Student: The target is a four helix bundle protein from Bacteroidales, with this sequence: MAMMKDDISHEEYRSKLANVADIAVSYINTGNGYFRMRDAFNQLAEQCGANKGINDEATVGRRKLLAQSVCIECISRLSSHSNDRLQGELYVIAEDISPRRGRHR

The binder is a nanobody that starts as: QLQLVESGGGLVQPGGSLRLSCEASGFTDSKAPSYWYRQAPGKQRELVAFIGSDGETDYADSVKGRFTISRDNAKNTVYLQMNSLRPEDTAIYYCAKLEYRDGKWTRYWGKGTPVTVSS

Computed backbone of the complex, before any changes:
């Protein structure tokens, strides 16, 4: 569990996490559906409170913990190399929050 | 010593075309995943095009059919062909690329190239 759940049950979280993992495995294996994976990840992040860090650094950290949870969910379905690539790509998505003034990149 | 340099931005009329280039220096894998983002004034940065290591591509719905990302591995350059440009495409366009270093994948950014679509 990457973060505290506020608005989502344990069962609903596990179901949505499995759905994100299905999309992620499909994306890694085919190269298609990057935006579908991003959108599913971001929706789950919102629902499980990952976007509610006290500042941008904390929010990115919580979103990276969620990315790790997705990769764990995928671990039996991807090679180690593919799982590492997925983590890197999900970390990009996790870092992709609203930039604050004066912080670019 | 990793560097991404975008070029090809400018002022263009609606319906026009531009081709953006992103030349990578110091990256160890010319096929690492690469991205084009854009950021309009007062708006959040958004991903518009993606090209993966195996060469497959994906696009935001707002640019599908009009923008094409491509890669020339011999030149370490990623391109964004932008056709049928609209005023809402006005933004600073940034390329980004993943690099595997010290056991992890890190996203690196260019400095951006401005695109203005105006009559």
């Amino acid at each position: 569990m990457a973060m505290m759940k506020d608005d989502i049950s344990h069962e609903e979280y596990r179901s949505k996490l499995a759905n994100v993992a299905d999309i992620a495995v499909s994306y890694i294996n085919t190269g298609n559906g990057y935006f579908r994976m991003r959108d599913a990840f971001n929706q789950l992040a919102e629902q499980c409170g990952a976007n509610k860090g006290i500042n941008d650094e904390a929010t990115v950290g919580r979103r990276k913990l969620l990315a790790q949870s997705v990769c764990i969910e995928c671990i039996s379905r991807l090679s180690s190399h593919s799982n590492d690539r997925l983590q890197g790509e999900l970390y990009v998505i996790a870092e992709d929050i609203s930039p604050r003034r004066g912080r670019h990149r | 010593q990793l560097q991404l340099v975008e070029s090809g931005g400018g002022l263009v009329q609606p319906g026009g075309s531009l081709r953006l280039s992103c030349e990578a220096s110091g990256f160890t894998d010319s096929k690492a995943p690469s991205y084009w983002y854009r950021q309009a004034p007062g708006k959040q940065r958004e991903l518009v095009a993606f090209i993966g290591s195996d060469g497959e591509t994906d696009y935001a719905d707002s640019v599908k059919g009009r923008f094409t990302i491509s890669r020339d591995n011999a030149k370490n350059t990623v391109y964004l062909q932008m056709n049928s440009l609209r005023p809402e495409d006005t933004a600073i366009y940034y390329c980004a690329k993943l690099e595997y270093r010290d056991g992890k994948w890190t996203r690196y950014w260019g400095k951006g190239t401005p695109v203005t679509v105006s009559s």

How does it sit on the target?

Tutor: All the structures and binding effects here are computed, not measured. Numbering runs sequentially along each chain, without an antibody scheme.

The binder's Leu47, Phe50 and Asp58 gather around the target's Tyr34 and Phe35, and its Glu56 rests against the target's loop residue Gly31. Along another stretch, the binder's Trp105 lies on the target's Arg85, while its Tyr35, Tyr37 and Arg107 cover the target's Val92, Glu95 and Asp96. Each trial is compared with the best design so far, the template.

Student: What happens when the binder's Arg107, in CDR3, goes to Thr?

Tutor: That is predicted to impair binding greatly. Arginine lies against the target's Val92 and forms salt bridges with its Glu95 and Asp96. The variant cannot be placed reliably, but short, neutral threonine has no way to replace those charge pairs.

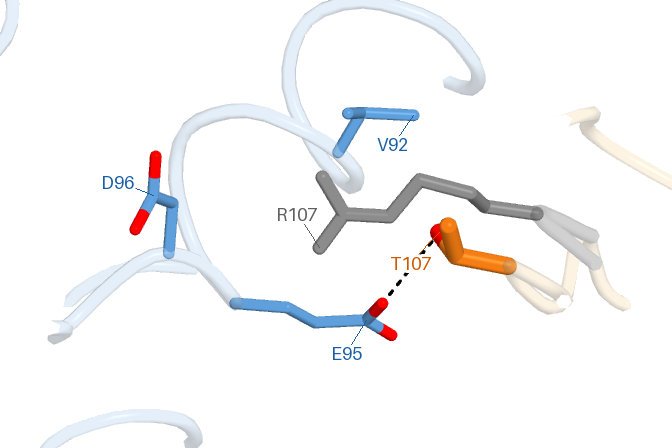
Arg107 to Thr, with the old side chain gray, the new one orange, and the target's Val92, Glu95 and Asp96 blue. Dashes in these pictures mark polar contacts in a single prediction; the description keeps to bonds found in a majority of the models.

Student: And Phe50 to His with Asp58 to Arg, both in CDR2?

Tutor: The pair is predicted to impair binding. In the template, Phe50 presses on the target's Tyr27 and Tyr34, and Asp58 hydrogen-bonds to the backbone of its Tyr34 and Phe35. The new arrangement is uncertain. A more polar ring or the reversed charge could be responsible.

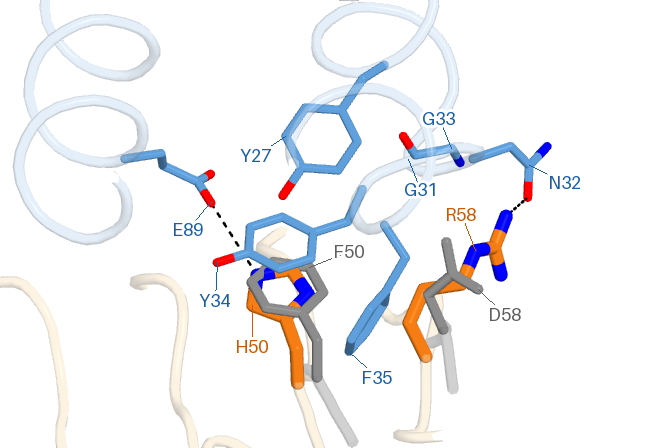
Phe50 to His and Asp58 to Arg, near the target's Tyr27, Tyr34 and Phe35.

Student: What about Leu98 to Asp in CDR3?

Tutor: Predicted binding is severely impaired. Leucine only grazes the target's Glu89 and Val92, and the variant has no dependable placement, so contacts explain little. An acid may be poorly tolerated between another acid and a nonpolar side chain.

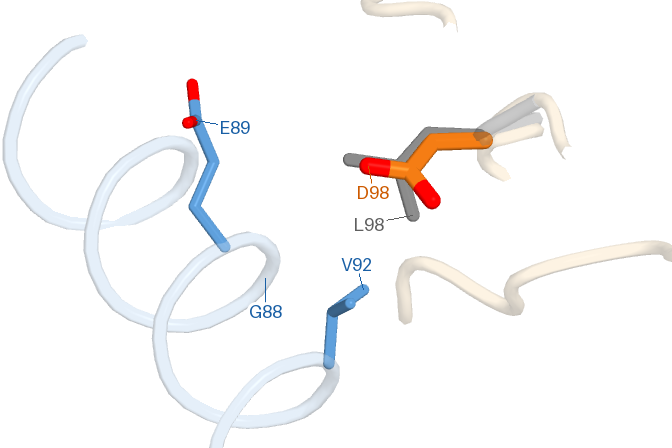
Leu98 to Asp, overlaid on the template's pose beside the target's Gly88, Glu89 and Val92.

Student: How do Asp54 to Gly and Glu56 to Ser fare together in CDR2?

Tutor: They are predicted to improve binding greatly, and both enter the template. Asp54 skims the target's Thr30 and Gly31, whereas glycine makes no lasting contact. Ser56 stays against the target's Gly31 and adds a hydrogen bond to its backbone, while the binder's Ala60 leaves the target's Phe35. The new bond may help, as may shedding negative charge near this loop, but neither swap can take the credit alone.

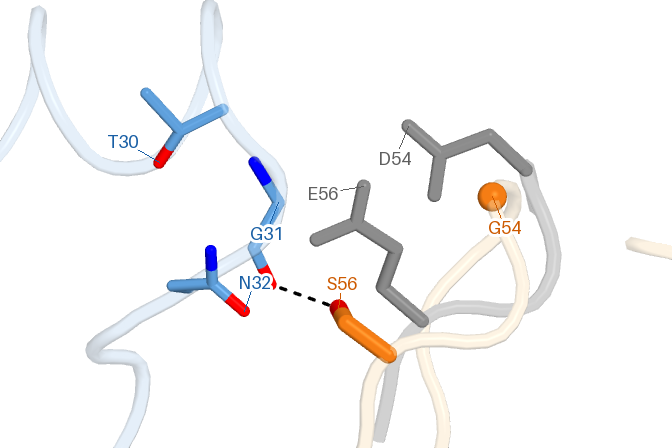
Asp54 to Gly and Glu56 to Ser, beside the target's Thr30, Gly31 and Asn32.

Student: What does Trp105 to Met do in CDR3?

Tutor: It is predicted to impair binding. Both side chains lie on the target's Arg85 and Gly88, and the binder's Tyr35 even gains contact with the target's Tyr34, so the contacts don't account for the loss. Perhaps a broad, rigid ring covers the helix better than a flexible chain.

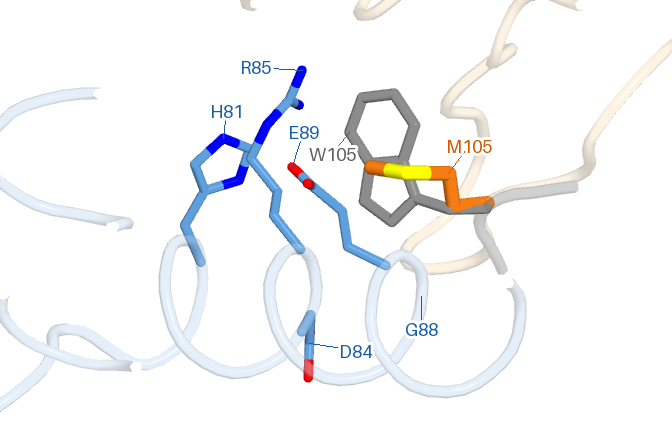
Trp105 to Met, with the target's Asp84, Arg85 and Gly88 among its neighbours.

Student: And Phe50 to Ile on its own?

Tutor: This swap is predicted to impair binding too. Isoleucine keeps the target's Tyr34 but loses its Tyr27, although the binder's Ala60 returns to the target's Phe35. A flat aromatic ring seems to span the two tyrosines in a way the shorter, branched chain cannot.

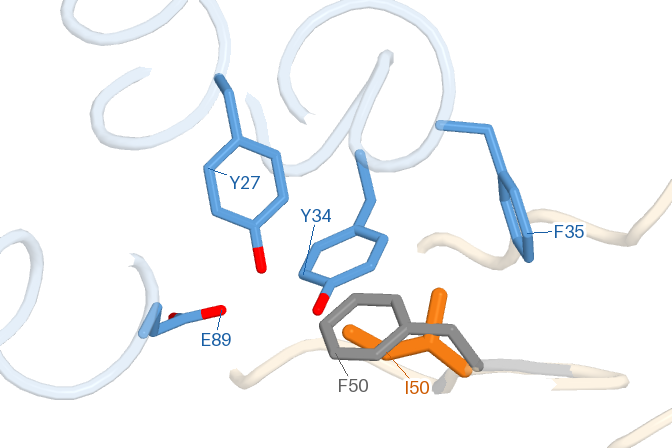
Phe50 to Ile, facing the target's Tyr27, Tyr34 and Phe35.

Student: Suppose Lys31 goes to Ser in CDR1, and Ser56 to Asp in CDR2.

Tutor: Together they are predicted to impair binding sharply. Neither lysine nor serine at binder position 31 has a steady partner on the target. Asp56 still touches the target's Gly31 but loses the backbone hydrogen bond. That loss and the return of an acid make position 56 the likelier cause, though this trial cannot separate the swaps.

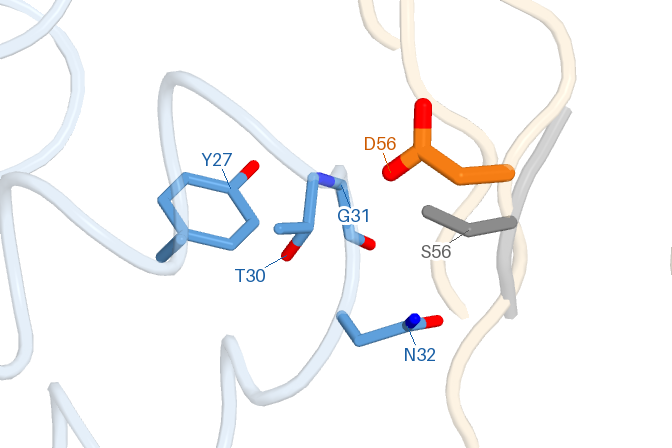
Ser56 to Asp, near the target's Tyr27, Thr30, Gly31 and Asn32.

Student: What comes of Tyr35 to Trp in CDR1, along with Asp58 to Ile?

Tutor: Binding is predicted to be heavily impaired. The template's Tyr35 sits on the target's Val92, and its Asp58 bonds to the target's backbone. No trustworthy complex emerges for the variant. Tryptophan may crowd its site, and isoleucine's side chain cannot hydrogen-bond, so either could contribute.

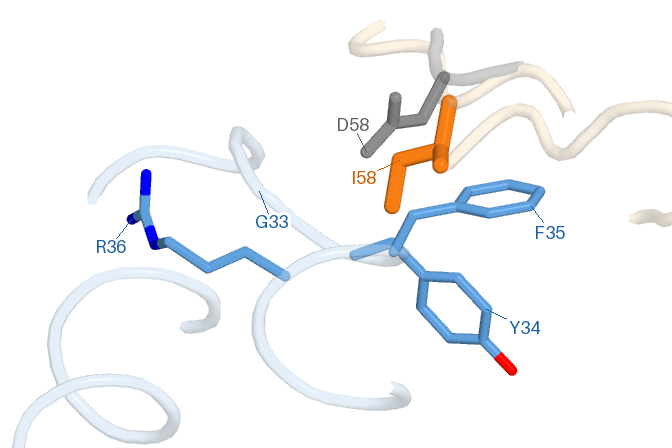
Asp58 to Ile, overlaid on the template's pose by the target's Gly33, Tyr34, Phe35 and Arg36.

Student: How about Arg107 to Met?

Tutor: It is predicted to impair binding by a wide margin. Methionine keeps the contact with the target's Val92, but the salt bridges to its Glu95 and Asp96 disappear. The binder's Tyr37 also loses its hydrogen bond and packing with that aspartate. Meanwhile, the binder's Tyr35 trades the target's Val92 for Tyr34, and Leu98 of the binder meets the target's Glu89. Length and nonpolar contact appear insufficient without the charge.

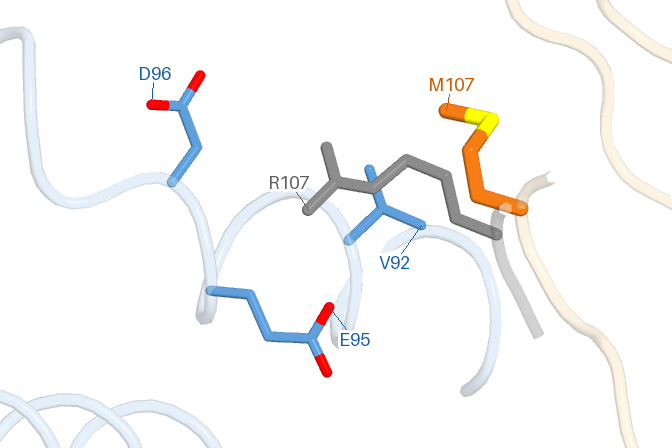
Arg107 to Met, opposite the target's Val92, Glu95 and Asp96.

Student: And Asp58 to Ala alone?

Tutor: The prediction is impaired binding. Alanine still touches the target's Phe35, but the backbone hydrogen bonds are gone. Other contacts shift: the binder's Pro33 and Leu98 pick up the target's Glu89, and its Ser56 meets the target's Asn32, while its Leu47 and Trp105 let go of the target's Tyr34 and Gly88, respectively. Aspartate probably acts as an anchor, since a carboxylate readily accepts hydrogen bonds from backbone amides.

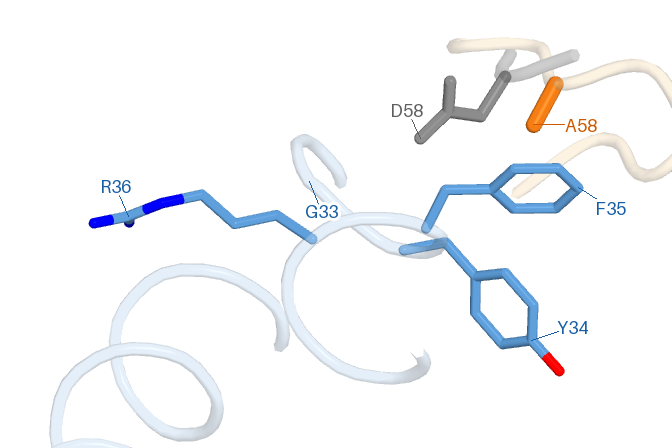
Asp58 to Ala, beside the target's Gly33, Tyr34, Phe35 and Arg36.

Student: What if Asp58 to Val comes with Arg107 to Trp?

Tutor: That combination is predicted to impair binding greatly, and how it would dock is unclear. Valine cannot reproduce aspartate's bonds to the target's backbone, and tryptophan offers no charge to the target's Glu95 and Asp96. Both polar anchors are presumably lost, in unknown shares of the damage.

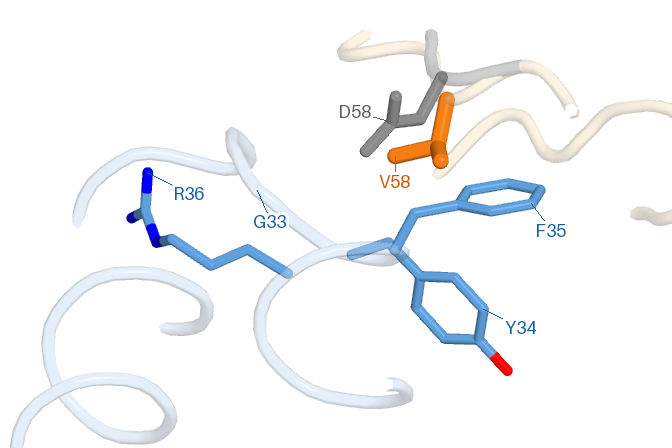
Asp58 to Val, overlaid on the template's pose near the target's Tyr34 and Phe35.

Student: And Phe50 to Asn with Asp58 to Leu?

Tutor: Here too, predicted binding is strongly impaired, with no reliable structure to inspect. Small, polar asparagine probably cannot cover the target's Tyr27 and Tyr34 as phenylalanine does. Leucine resembles aspartate in shape but lacks the oxygens that engage the target's backbone.

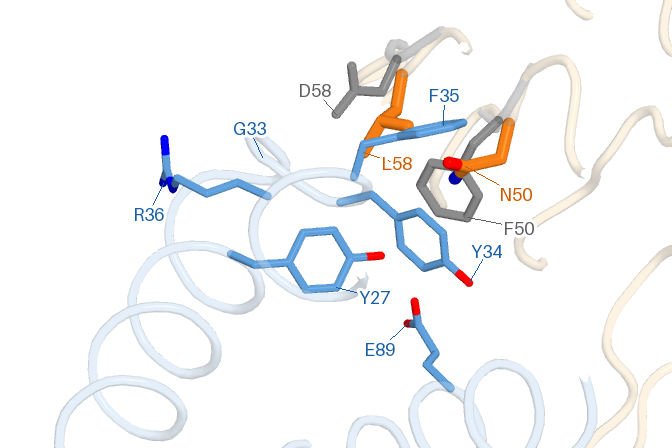
Phe50 to Asn and Asp58 to Leu, overlaid on the template's pose by the target's Tyr27, Tyr34 and Phe35.

Student: What does the binder's Lys31 to Ser do by itself?

Tutor: It is predicted to improve binding, so Ser31 joins Gly54 and Ser56 in the template. Neither the old nor the new side chain touches the target consistently, which leaves the gain unexplained. It does suggest that Ser56 to Asp was the harmful half of the earlier pair.

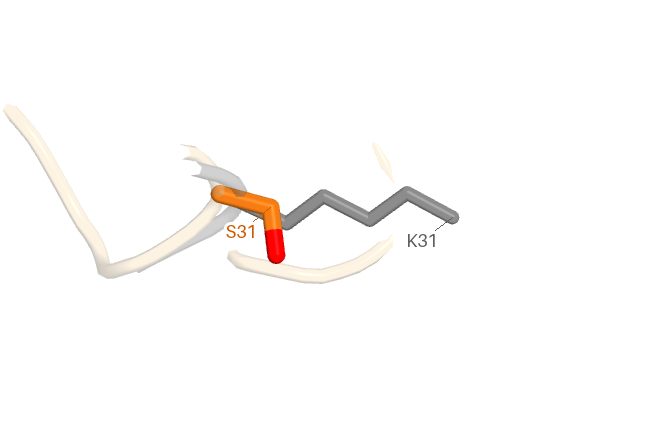
Lys31 to Ser, with no target residue near enough to be drawn.

Student: Then what about Ser56 to Arg?

Tutor: This swap is predicted to improve binding and is carried into the template. Arginine stays against the target's Gly31 without serine's hydrogen bond, and the binder's Leu98 loses contact with the target's Val92. No new contact explains the gain, and that hydrogen bond appears dispensable. Charge may matter more: the designs with glutamate or aspartate here rank below those with serine, and arginine ranks above it.

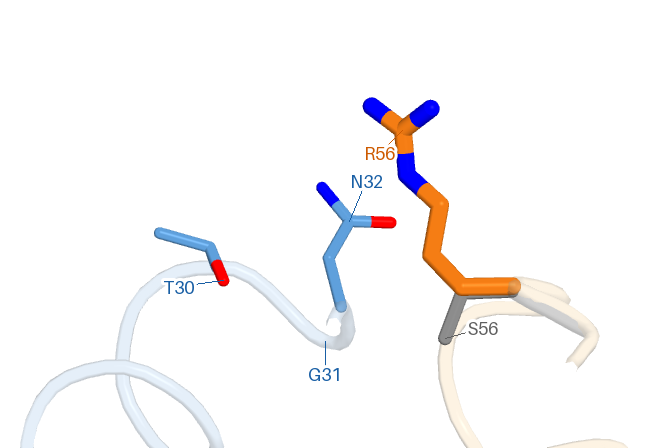
Ser56 to Arg, alongside the target's Thr30, Gly31 and Asn32.

Student: How does Asp58 to Gly turn out?

Tutor: It is predicted to impair binding severely, and the variant's position on the target is unresolved. Glycine has no side chain to bond with the target's backbone or lean on its Phe35. Alanine kept that nonpolar contact and is less flexible, which may be why it cost less against its own template.

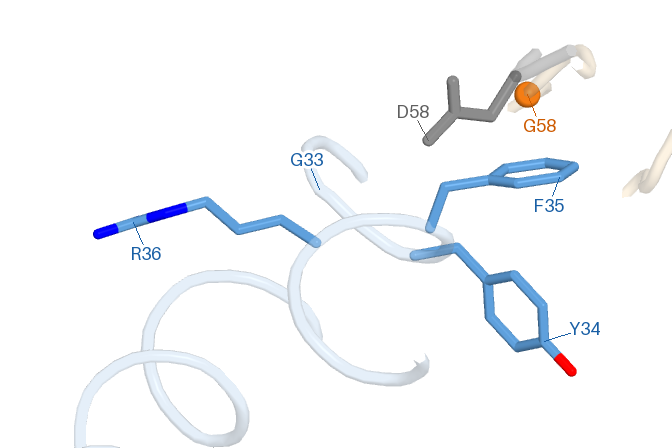
Asp58 to Gly, next to the target's Gly33, Tyr34, Phe35 and Arg36.

Student: And Trp105 to Asn together with Arg107 to Tyr?

Tutor: These are predicted to impair binding greatly. In this template, Trp105 covers the target's Asp84, Arg85 and Gly88, while Arg107 pairs with the target's Glu95 and Asp96. The variant's contacts are too uncertain to describe, but asparagine offers much less surface and tyrosine no positive charge, so CDR3 may lose its grip in both places.

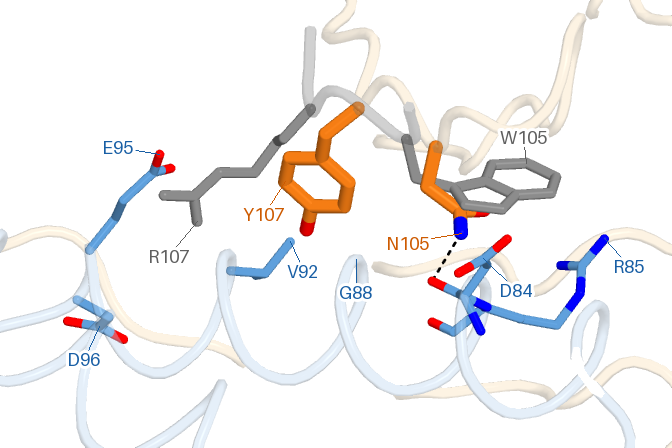
Trp105 to Asn and Arg107 to Tyr, along the target's Asp84, Arg85, Gly88, Val92, Glu95 and Asp96.

Student: What about Arg107 to Lys?

Tutor: Even this conservative swap is predicted to impair binding greatly. Lysine only brushes the target's Val92 and Asp96 and forms neither salt bridge. The binder's Arg45 now pairs with that aspartate, its Leu98 regains the target's Val92, and its Tyr35 moves from that valine to the target's Tyr34. Positive charge alone seems inadequate. Arginine's longer reach and broad guanidinium group probably let it engage both acids at once.

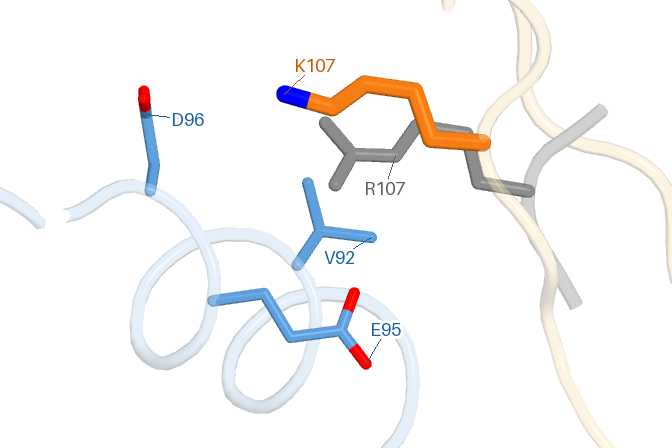
Arg107 to Lys, near the target's Val92, Glu95 and Asp96.

Student: Which design comes out best overall?

Tutor: The one carrying Lys31 to Ser, Asp54 to Gly and Glu56 to Arg. It is predicted to bind far better than the start, and its interface is modelled with confidence. Its sequence is: QLQLVESGGGLVQPGGSLRLSCEASGFTDSSAPSYWYRQAPGKQRELVAFIGSGGRTDYADSVKGRFTISRDNAKNTVYLQMNSLRPEDTAIYYCAKLEYRDGKWTRYWGKGTPVTVSS

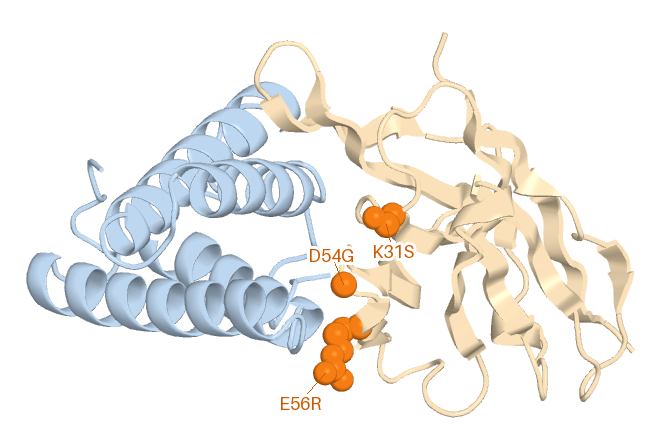
The whole final complex, with the target pale blue, the binder pale orange, and the side chains that differ from the start as orange spheres.

Student: So what does this target want from a binder?

Tutor: The predictions favor arginine at binder position 107, lying across the target's Val92 to reach its Glu95 and Asp96, and aspartate at binder position 58, bonding to the backbone of the target's Tyr34 and Phe35. They also favor broad aromatics: the binder's Phe50 on the target's Tyr27 and Tyr34, and its Trp105 on the helix around the target's Arg85. The binder's Tyr35, Tyr37 and Leu47 add further contacts, though no trial isolates them.

The predicted gains lie outside those anchors, with serine at binder position 31, arginine at 56, and glycine at 54, whose own contribution is untested. Avoid acids at binder positions 56 and 98, smaller replacements for Phe50 or Trp105, and giving up Asp58 or trading Arg107, even for lysine.